# Side-chain replacements in a nanobody designed against dual specificity protein phosphatase 23

Target, dual specificity protein phosphatase 23: MPPVPPHNFSWVEPDLLAGMALPRLPAHYQYLYENGIRHLVTLTEHKPPYHDTCPGITFHRIRIQDFCPPSLEQIKTFLKIVEDATAKREGVAVHCLHGYGRTGTMLACYLVKSRRITGVDAIHEIRQLRHGSIETTEQEKAVIQFHHHIK

Starting nanobody binder (numbered sequentially, not by an antibody scheme): QVQLQESGGGLVQPGGSLRLSCSASGSISGFFFLGWYRQALGKQRELVANIDSIGRTMYIDSVKGRFTISRDNAKNMVYLQMNSLKPEDTAVYFCNAELLTNEDDYRIEQYWGQGTQVTVSS

Predicted structure:
């Protein structure tokens, strides 16, 4: 089957970290693998379709209820996955249902740590990179609170 | 159970335009994705465009800037406006709806129309 990019797929860090919507087809996982993704971080309440059909991609689950912010521990878990993958030069894709709210929040937290910027600046930057990112005030607060925690 | 019916296909010269319509027998407001796929002779069916439940759209590179997908939830219609048509766009075009279910893992139930032929030739 030819590879097809998942809906809303884009790189935040080229070849290292991407956001996207729920993968829905075997061809989506093929695309991820062929583009260097070796880790899939699933933020949805349920596992994505065909999640168990791509042995080349390690599945990581960090369940966050829709429209809710991640906890501090969930943010730390996500960033550890990205850090470990980056050390091996392996790509990570993170997703929720549509790739905006929960996905955007985690990606903003990545920017806070990796680029040493404020939560407000990271929210602004991720929204420029991925229009519509971070859907609720509580999600925005989580990014800002994460910055305060690590500074 | 939703049934989908396409219309608006036909023969057109290069550079021309067509508007495909997809009529649904029931409400489309609850579907996770609505989309258009195409299948050229001897080729696999490929995505052309998708629109999600909140109106966000995606297009394959070969049609960006030329094709526009839209939906009208009140009329239960999905549209594909195709401009600047090329011979490479010749295919049977299928309307698709994806329902997201979650009994255990997320699962996609797909609904397809019967297809409408688009032929672009001089």
């Amino acid at each position: 089957m030819p590879p097809v990019p998942p809906h809303n797929f884009s790189w935040v860090e080229p070849d290292l970290l991407a956001g996207m919507a729920l993968p829905r087809l075997p061809a989506h996982y093929q695309y991820l693998y062929e583009n260097g993704i070796r880790h899939l971080v699933t933020l949805t309440e349920h596992k994505p379709p065909y999640h168990d059909t791509c042995p080349g991609i390690t599945f990581h689950r960090i369940r966050i209820q829709d429209f809710c912010p991640p906890s501090l521990e969930q943010i730390k878990t996500f960033l550890k996955i990205v850090e470990d993958a980056t050390a091996k030069r392996e790509g990570v894709a993170v997703h929720c249902l549509h790739g905006y709210g929960r996905t955007g929040t985690m990606l903003a937290c990545y920017l806070v740590k990796s680029r040493r910027i404020t939560g407000v600046d990271a929210i602004h930057e991720i929204r420029q990179l991925r229009h519509g990112s971070i859907e609720t005030t509580e999600q925005e607060k989580a990014v800002i609170q994460f910055h305060h925690h690590i500074k | 159970q939703v049934q989908l019916q396409e219309s608006g296909g036909g023969l057109v010269q290069p550079g021309g335009s067509l508007r495909l319509s997809c009529s649904a027998s029931g409400s489309i407001s609850g579907f996770f994705f609505l989309g258009w796929y195409r299948q050229a002779l001897g080729k696999q069916r490929e995505l052309v465009a998708n629109i999600d439940s909140i109106g966000r759209t995606m297009y394959i590179d070969s049609v960006k800037g030329r094709f526009t997908i839209s939906r009208d939830n009140a009329k239960n219609m999905v549209y594909l406006q195709m401009n600047s048509l090329k011979p490479e766009d010749t295919a049977v075009y299928f309307c698709n709806a994806e329902l997201l279910t979650n009994e255990d893992d997320y699962r996609i139930e797909q609904y397809w129309g019967q297809g409408t032929q688009v032929t672009v030739s001089s």

All structures are predictions, and every binding outcome is computed from them rather than measured.

## Aromatic and aliphatic contacts of the CDR loops

Trial 1 combines Y106->D and R107->L in CDR3, which push predicted binding downward. In the parent, binder Y106 lies against target L22, T44, H46, P48, P49 and L97, hydrogen-bonds to E45 and pairs its backbone with that of K47. Binder R107 only grazes target P49. The variant cannot be placed reliably, so its contacts are unknown. Loss of the broad aromatic surface is a likely cause, although the replacements are not separated. The starting design remains the parent.

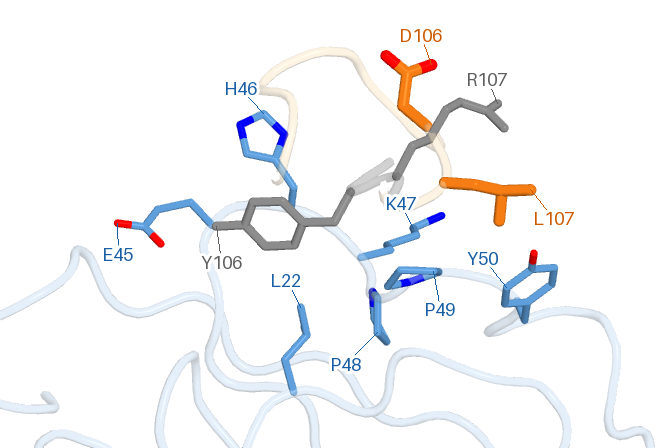
Y106->D and R107->L overlaid on the parent's pose near target L22 and E45 to Y50, with old side chains gray, new ones orange and target residues blue. Here and below, any dashes link polar atoms that lie close in one sampled model; some don't hold up in repeat predictions, and the text doesn't count them.

Trial 2 introduces F32->L in CDR1 and D105->Q in CDR3; relative to the parent, modelled binding deteriorates. Binder F32 rests against target L22, R24, L97 and H98, while binder D105 meets target K47 and hydrogen-bonds to H51. No dependable pose emerges for the variant, which is discarded. Leucine lacks the flat ring and glutamine lacks the negative charge beside the lysine, so either could be responsible.

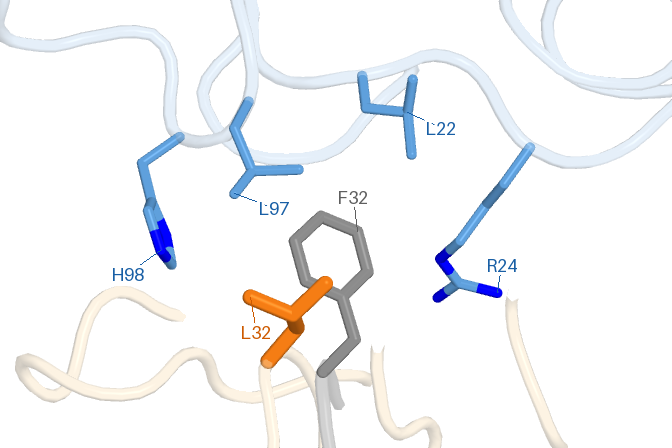
F32->L with target L22, R24, L97 and H98.

Trial 3 tests M58->L in CDR2, and computed affinity falls. Binder M58 lies against target H7, whereas the position of the leucine variant is uncertain. A flexible, unbranched side chain may fit this surface better than a branched one of similar size. Methionine stays.

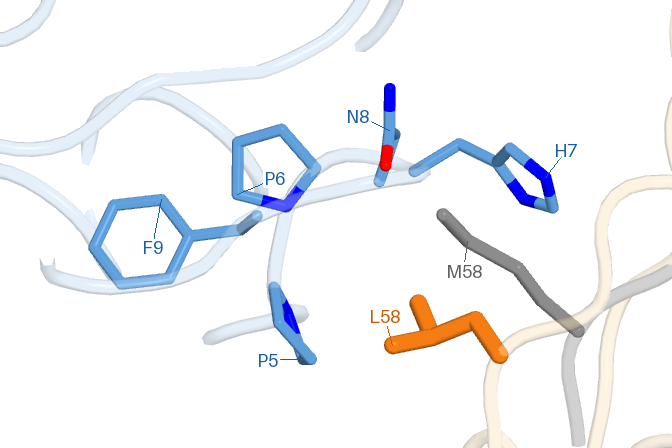
M58->L beside target P5, P6, H7, N8 and F9.

In trial 4, the variant with F32->L and Y106->S is predicted to bind worse and is dropped. It removes two rings that both contact target L22 and L97 in the parent, and its placement is again unresolved. Poorer coverage of these leucines is a plausible explanation, but the share of each replacement is unknown.

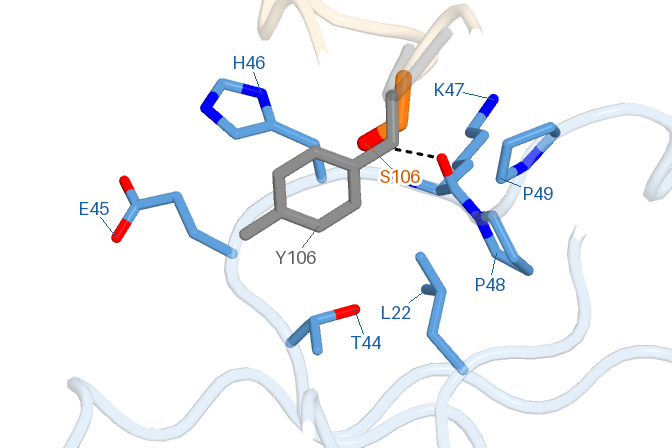
Y106->S with target L22 and T44 to P49.

## CDR2 near target Y100 and E135

In trial 5, adding I54->R in CDR2 and R107->K in CDR3 is expected to make binding much tighter. Binder I54 has no consistent partner, whereas R54 lightly touches target F67 and E135. At binder position 107, lysine gives up a marginal contact with target P49. A positive charge near E135 may help, but such faint contacts do not explain so large a gain. This variant becomes the parent.

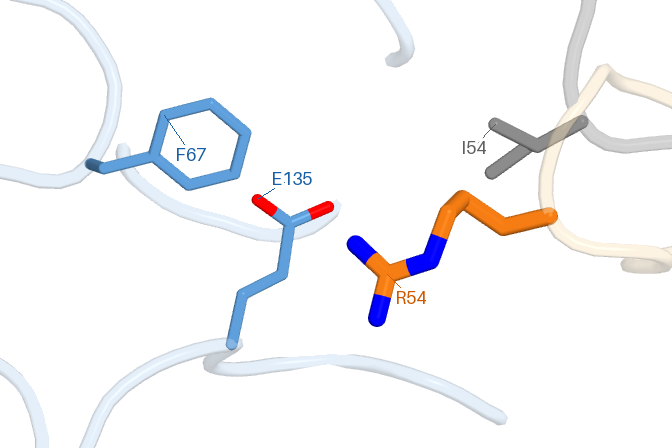
I54->R with target F67 and E135.

In trial 6, the form carrying F33->L in CDR1 and R56->G in CDR2 is predicted to grip the target far more tightly. In the parent, binder F33 contacts target H7, N8 and A21; leucine keeps only H7. Binder R56 lies against target Y100 and G132 and forms a salt bridge with E135, while glycine merely brushes H7 and Y100.

Elsewhere, binder D52 gains packing and a hydrogen bond with target Y100, and binder M58 reaches target P5. Removing bulk may let these neighbours settle against the target, though neither replacement can be credited alone. Both are carried forward.

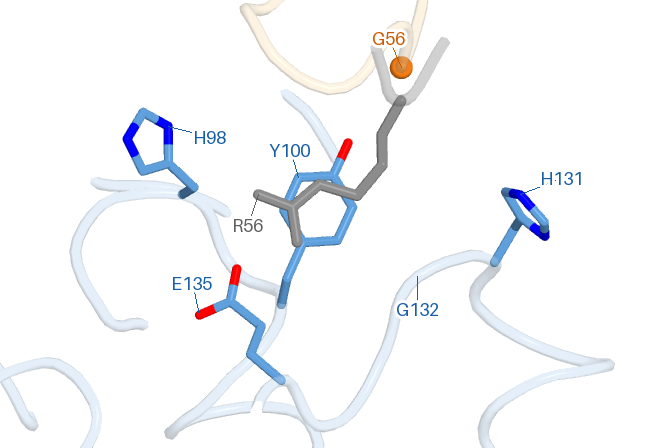
R56->G with target H98, Y100, H131, G132 and E135.

Trial 7 makes the replacement G56->N, which moves predicted binding downward. Asparagine exchanges glycine's light contacts for a hydrogen bond to target N8. Binder R54 leaves target H98, gaining contact with E135 and a hydrogen bond to the G132 backbone. These mostly added contacts do not account for the decline; the loop may prefer glycine's small size or backbone freedom. The parent is retained.

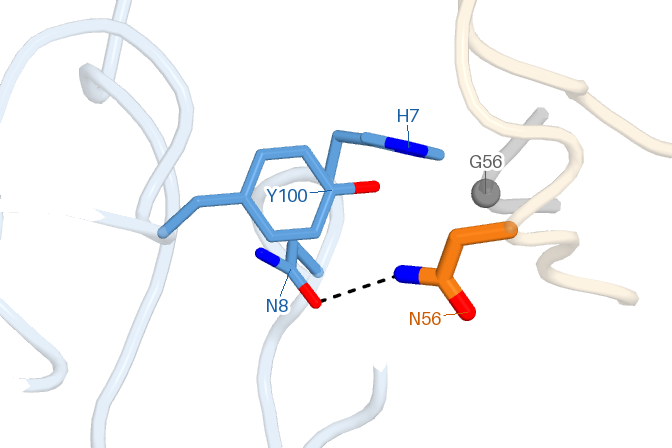
G56->N with target H7, N8 and Y100.

## The surroundings of target H7 and the CDR3 tyrosine

Trial 8 pairs L33->N with Y106->F; compared with the parent, modelled binding deteriorates sharply. Binder L33 sits against target H7, but asparagine only skims H7 and R24. Binder F106 preserves the ring's packing yet lacks tyrosine's hydrogen bonds to the backbone of target E45 and H46. A new contact between binder L47 and target V4 does not compensate. The missing hydroxyl, the polar side chain at position 33, or both may be costly, and neither replacement is kept.

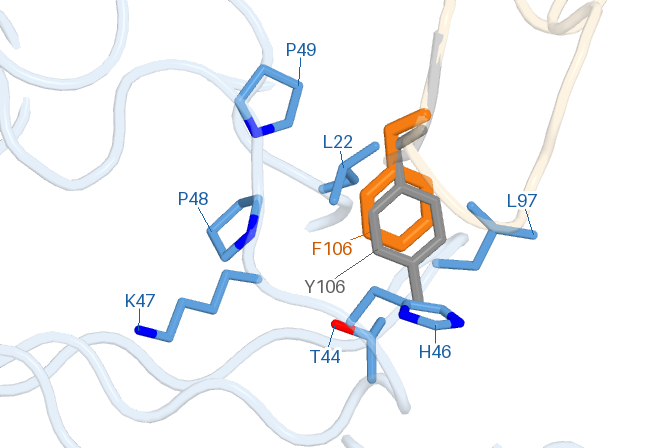
Y106->F among target L22, T44, H46, K47, P48, P49 and L97.

Trial 9 tests L33->I with the CDR2 replacement D52->E, and computed affinity falls steeply. Isoleucine, like leucine, contacts target H7. Binder D52 hydrogen-bonds to target H7 and Y100, whereas glutamate bonds to H7 and the N8 backbone. The pose shifts: binder F32 loses target L97 and H98, while binder F31 picks up target H98 and Y100. The longer acid may displace the binder, although isoleucine's branching could also contribute. The parent stands.

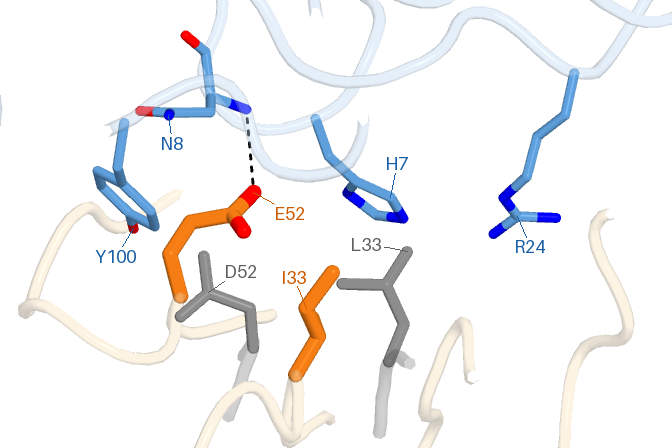
D52->E and L33->I with target H7, N8, R24 and Y100.

In trial 10, the D52->S variant is predicted to bind far worse and is set aside. Serine still touches target H7 but makes neither of aspartate's hydrogen bonds. Binder G56 gains a backbone hydrogen bond to target H7, and binder Y106 loses its bond to the backbone of target H46. This single replacement suggests that polarity is insufficient here, and that linking H7 to Y100 takes aspartate's reach or charge.

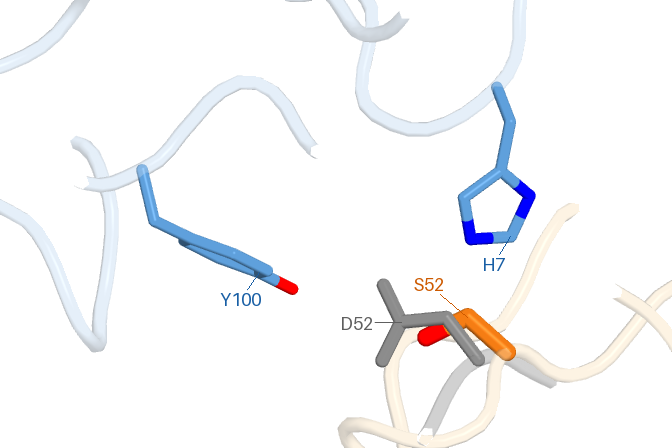
D52->S with target H7 and Y100.

In trial 11, adding D52->L and T57->Y to CDR2 is expected to weaken binding. Leucine lies against target H7 and H98, but its side chain cannot hydrogen-bond. Binder position 57 only grazes target H7 with either residue. New contacts, including a hydrogen bond from binder N50 to target H7, may partly offset the loss of aspartate, though binder R54 also loses its packing on target Y100. The parent is unchanged.

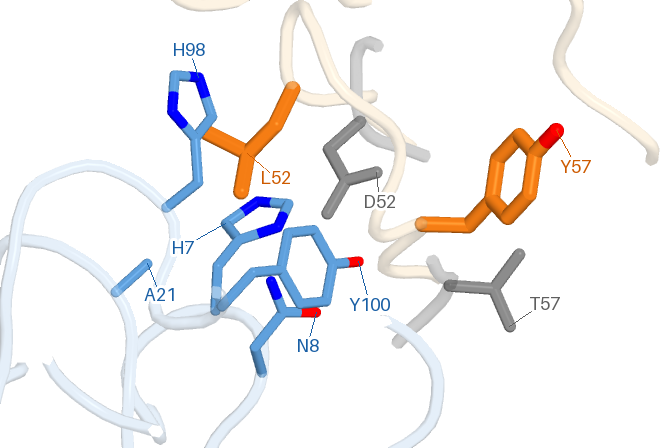
D52->L and T57->Y with target H7, N8, A21, H98 and Y100.

## Loop contacts near target R24, H46 and H98

In trial 12, the F32->P form is predicted to hold the target much less tightly. Phenylalanine spans target R24, L97 and H98 in the parent, while proline reaches only H98. Packing is also lost between binder E98 and target R24, and between binder Y106 and target T44. The ring probably supports the surrounding interface, and proline may additionally constrain CDR1. F32 is retained.

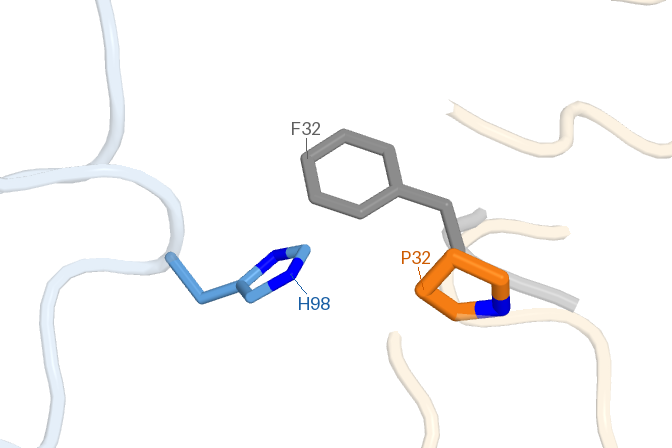
F32->P beside target H98, with the parent overlaid on the variant's pose.

Trial 13 introduces E103->G in CDR3, which pushes predicted binding upward. Glutamate hardly reaches target H46, whereas glycine hydrogen-bonds to it through the backbone, as binder D104 loses its equivalent bond. Binder F32, L33 and R54 gain contacts with target L22, R24 and E135, respectively. Since one bond replaces another, the benefit may come from a more adaptable loop or the removal of a little-used charge. The variant becomes the parent.

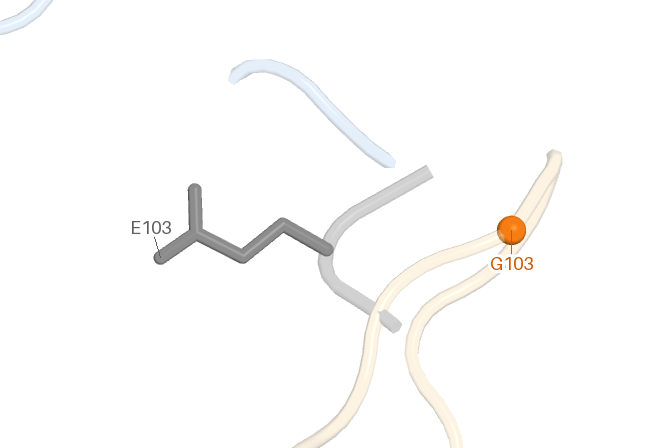
E103->G with the parent overlaid on the variant's pose and no target residue near enough to be drawn.

Trial 14 combines N50->T in CDR2 and N102->T in CDR3; relative to the parent, modelled binding improves. Binder N50 only brushes target H7 and R24, while T50 hydrogen-bonds to H7. Binder position 102 contacts target H46 before and after. Binder G56 gains a backbone bond to target H7, and framework residues Y37 and Q44 engage target M1. A closer fit to the target's N-terminal segment may explain the gain, though the replacements are not tested separately. Both enter the parent.

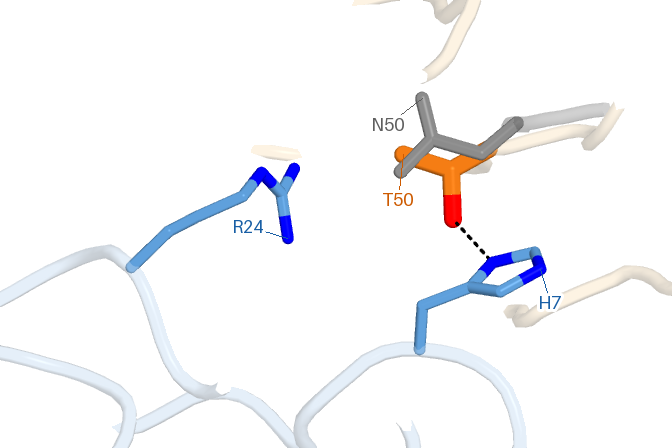
N50->T with target H7 and R24.

Trial 15 tests F32->G with G103->Q, and computed affinity drops sharply. Binder F32 contacts target L22, R24, L97 and H98, none of which glycine holds. Binder position 103 touches target H46 only lightly in both parent and variant. The missing ring is therefore the likelier cause, in agreement with trial 12, and binder E98 again loses packing against target R24. The variant is discarded.

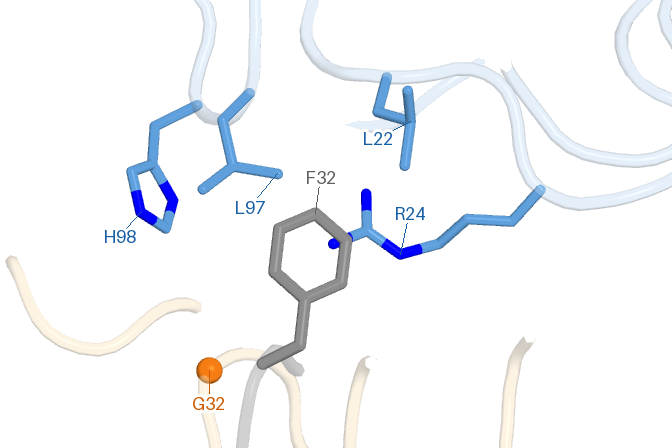
F32->G with target L22, R24, L97 and H98.

## The interface as a whole

The best design is the trial 14 variant, which is predicted to bind far better than the starting nanobody and has a confidently modelled interface. It carries F33->L, N50->T, I54->R, R56->G, N102->T, E103->G and R107->K.

Its sequence is: QVQLQESGGGLVQPGGSLRLSCSASGSISGFFLLGWYRQALGKQRELVATIDSRGGTMYIDSVKGRFTISRDNAKNMVYLQMNSLKPEDTAVYFCNAELLTTGDDYKIEQYWGQGTQVTVSS

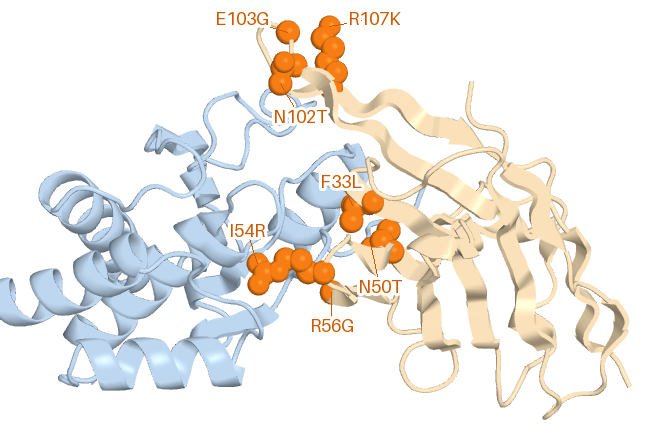
The final complex, with the target pale blue, the binder pale orange and side chains that differ from the start shown as orange spheres.

The predictions favor two aromatic anchors on the binder: F32 against target L22, R24, L97 and H98, and Y106 along the target loop from T44 to P49. They also favor a short acid, binder D52, linking target H7 and Y100. Target H7 is further enclosed by binder L33, T50, G56 and the flexible M58. Complementary charges accompany these contacts, with binder R54 paired to target E135 and binder E98 to target R24, although neither position is varied alone.

Glycine is favored at binder positions 56 and 103, where backbone freedom appears more useful than a side chain. The predictions disfavor removing the ring at binder position 32, exchanging D52 for a smaller, longer or nonpolar residue, and placing leucine at 58. Every variant that alters binder Y106 also fares worse, always alongside another replacement, so keeping both its ring and its hydroxyl is the better-supported choice.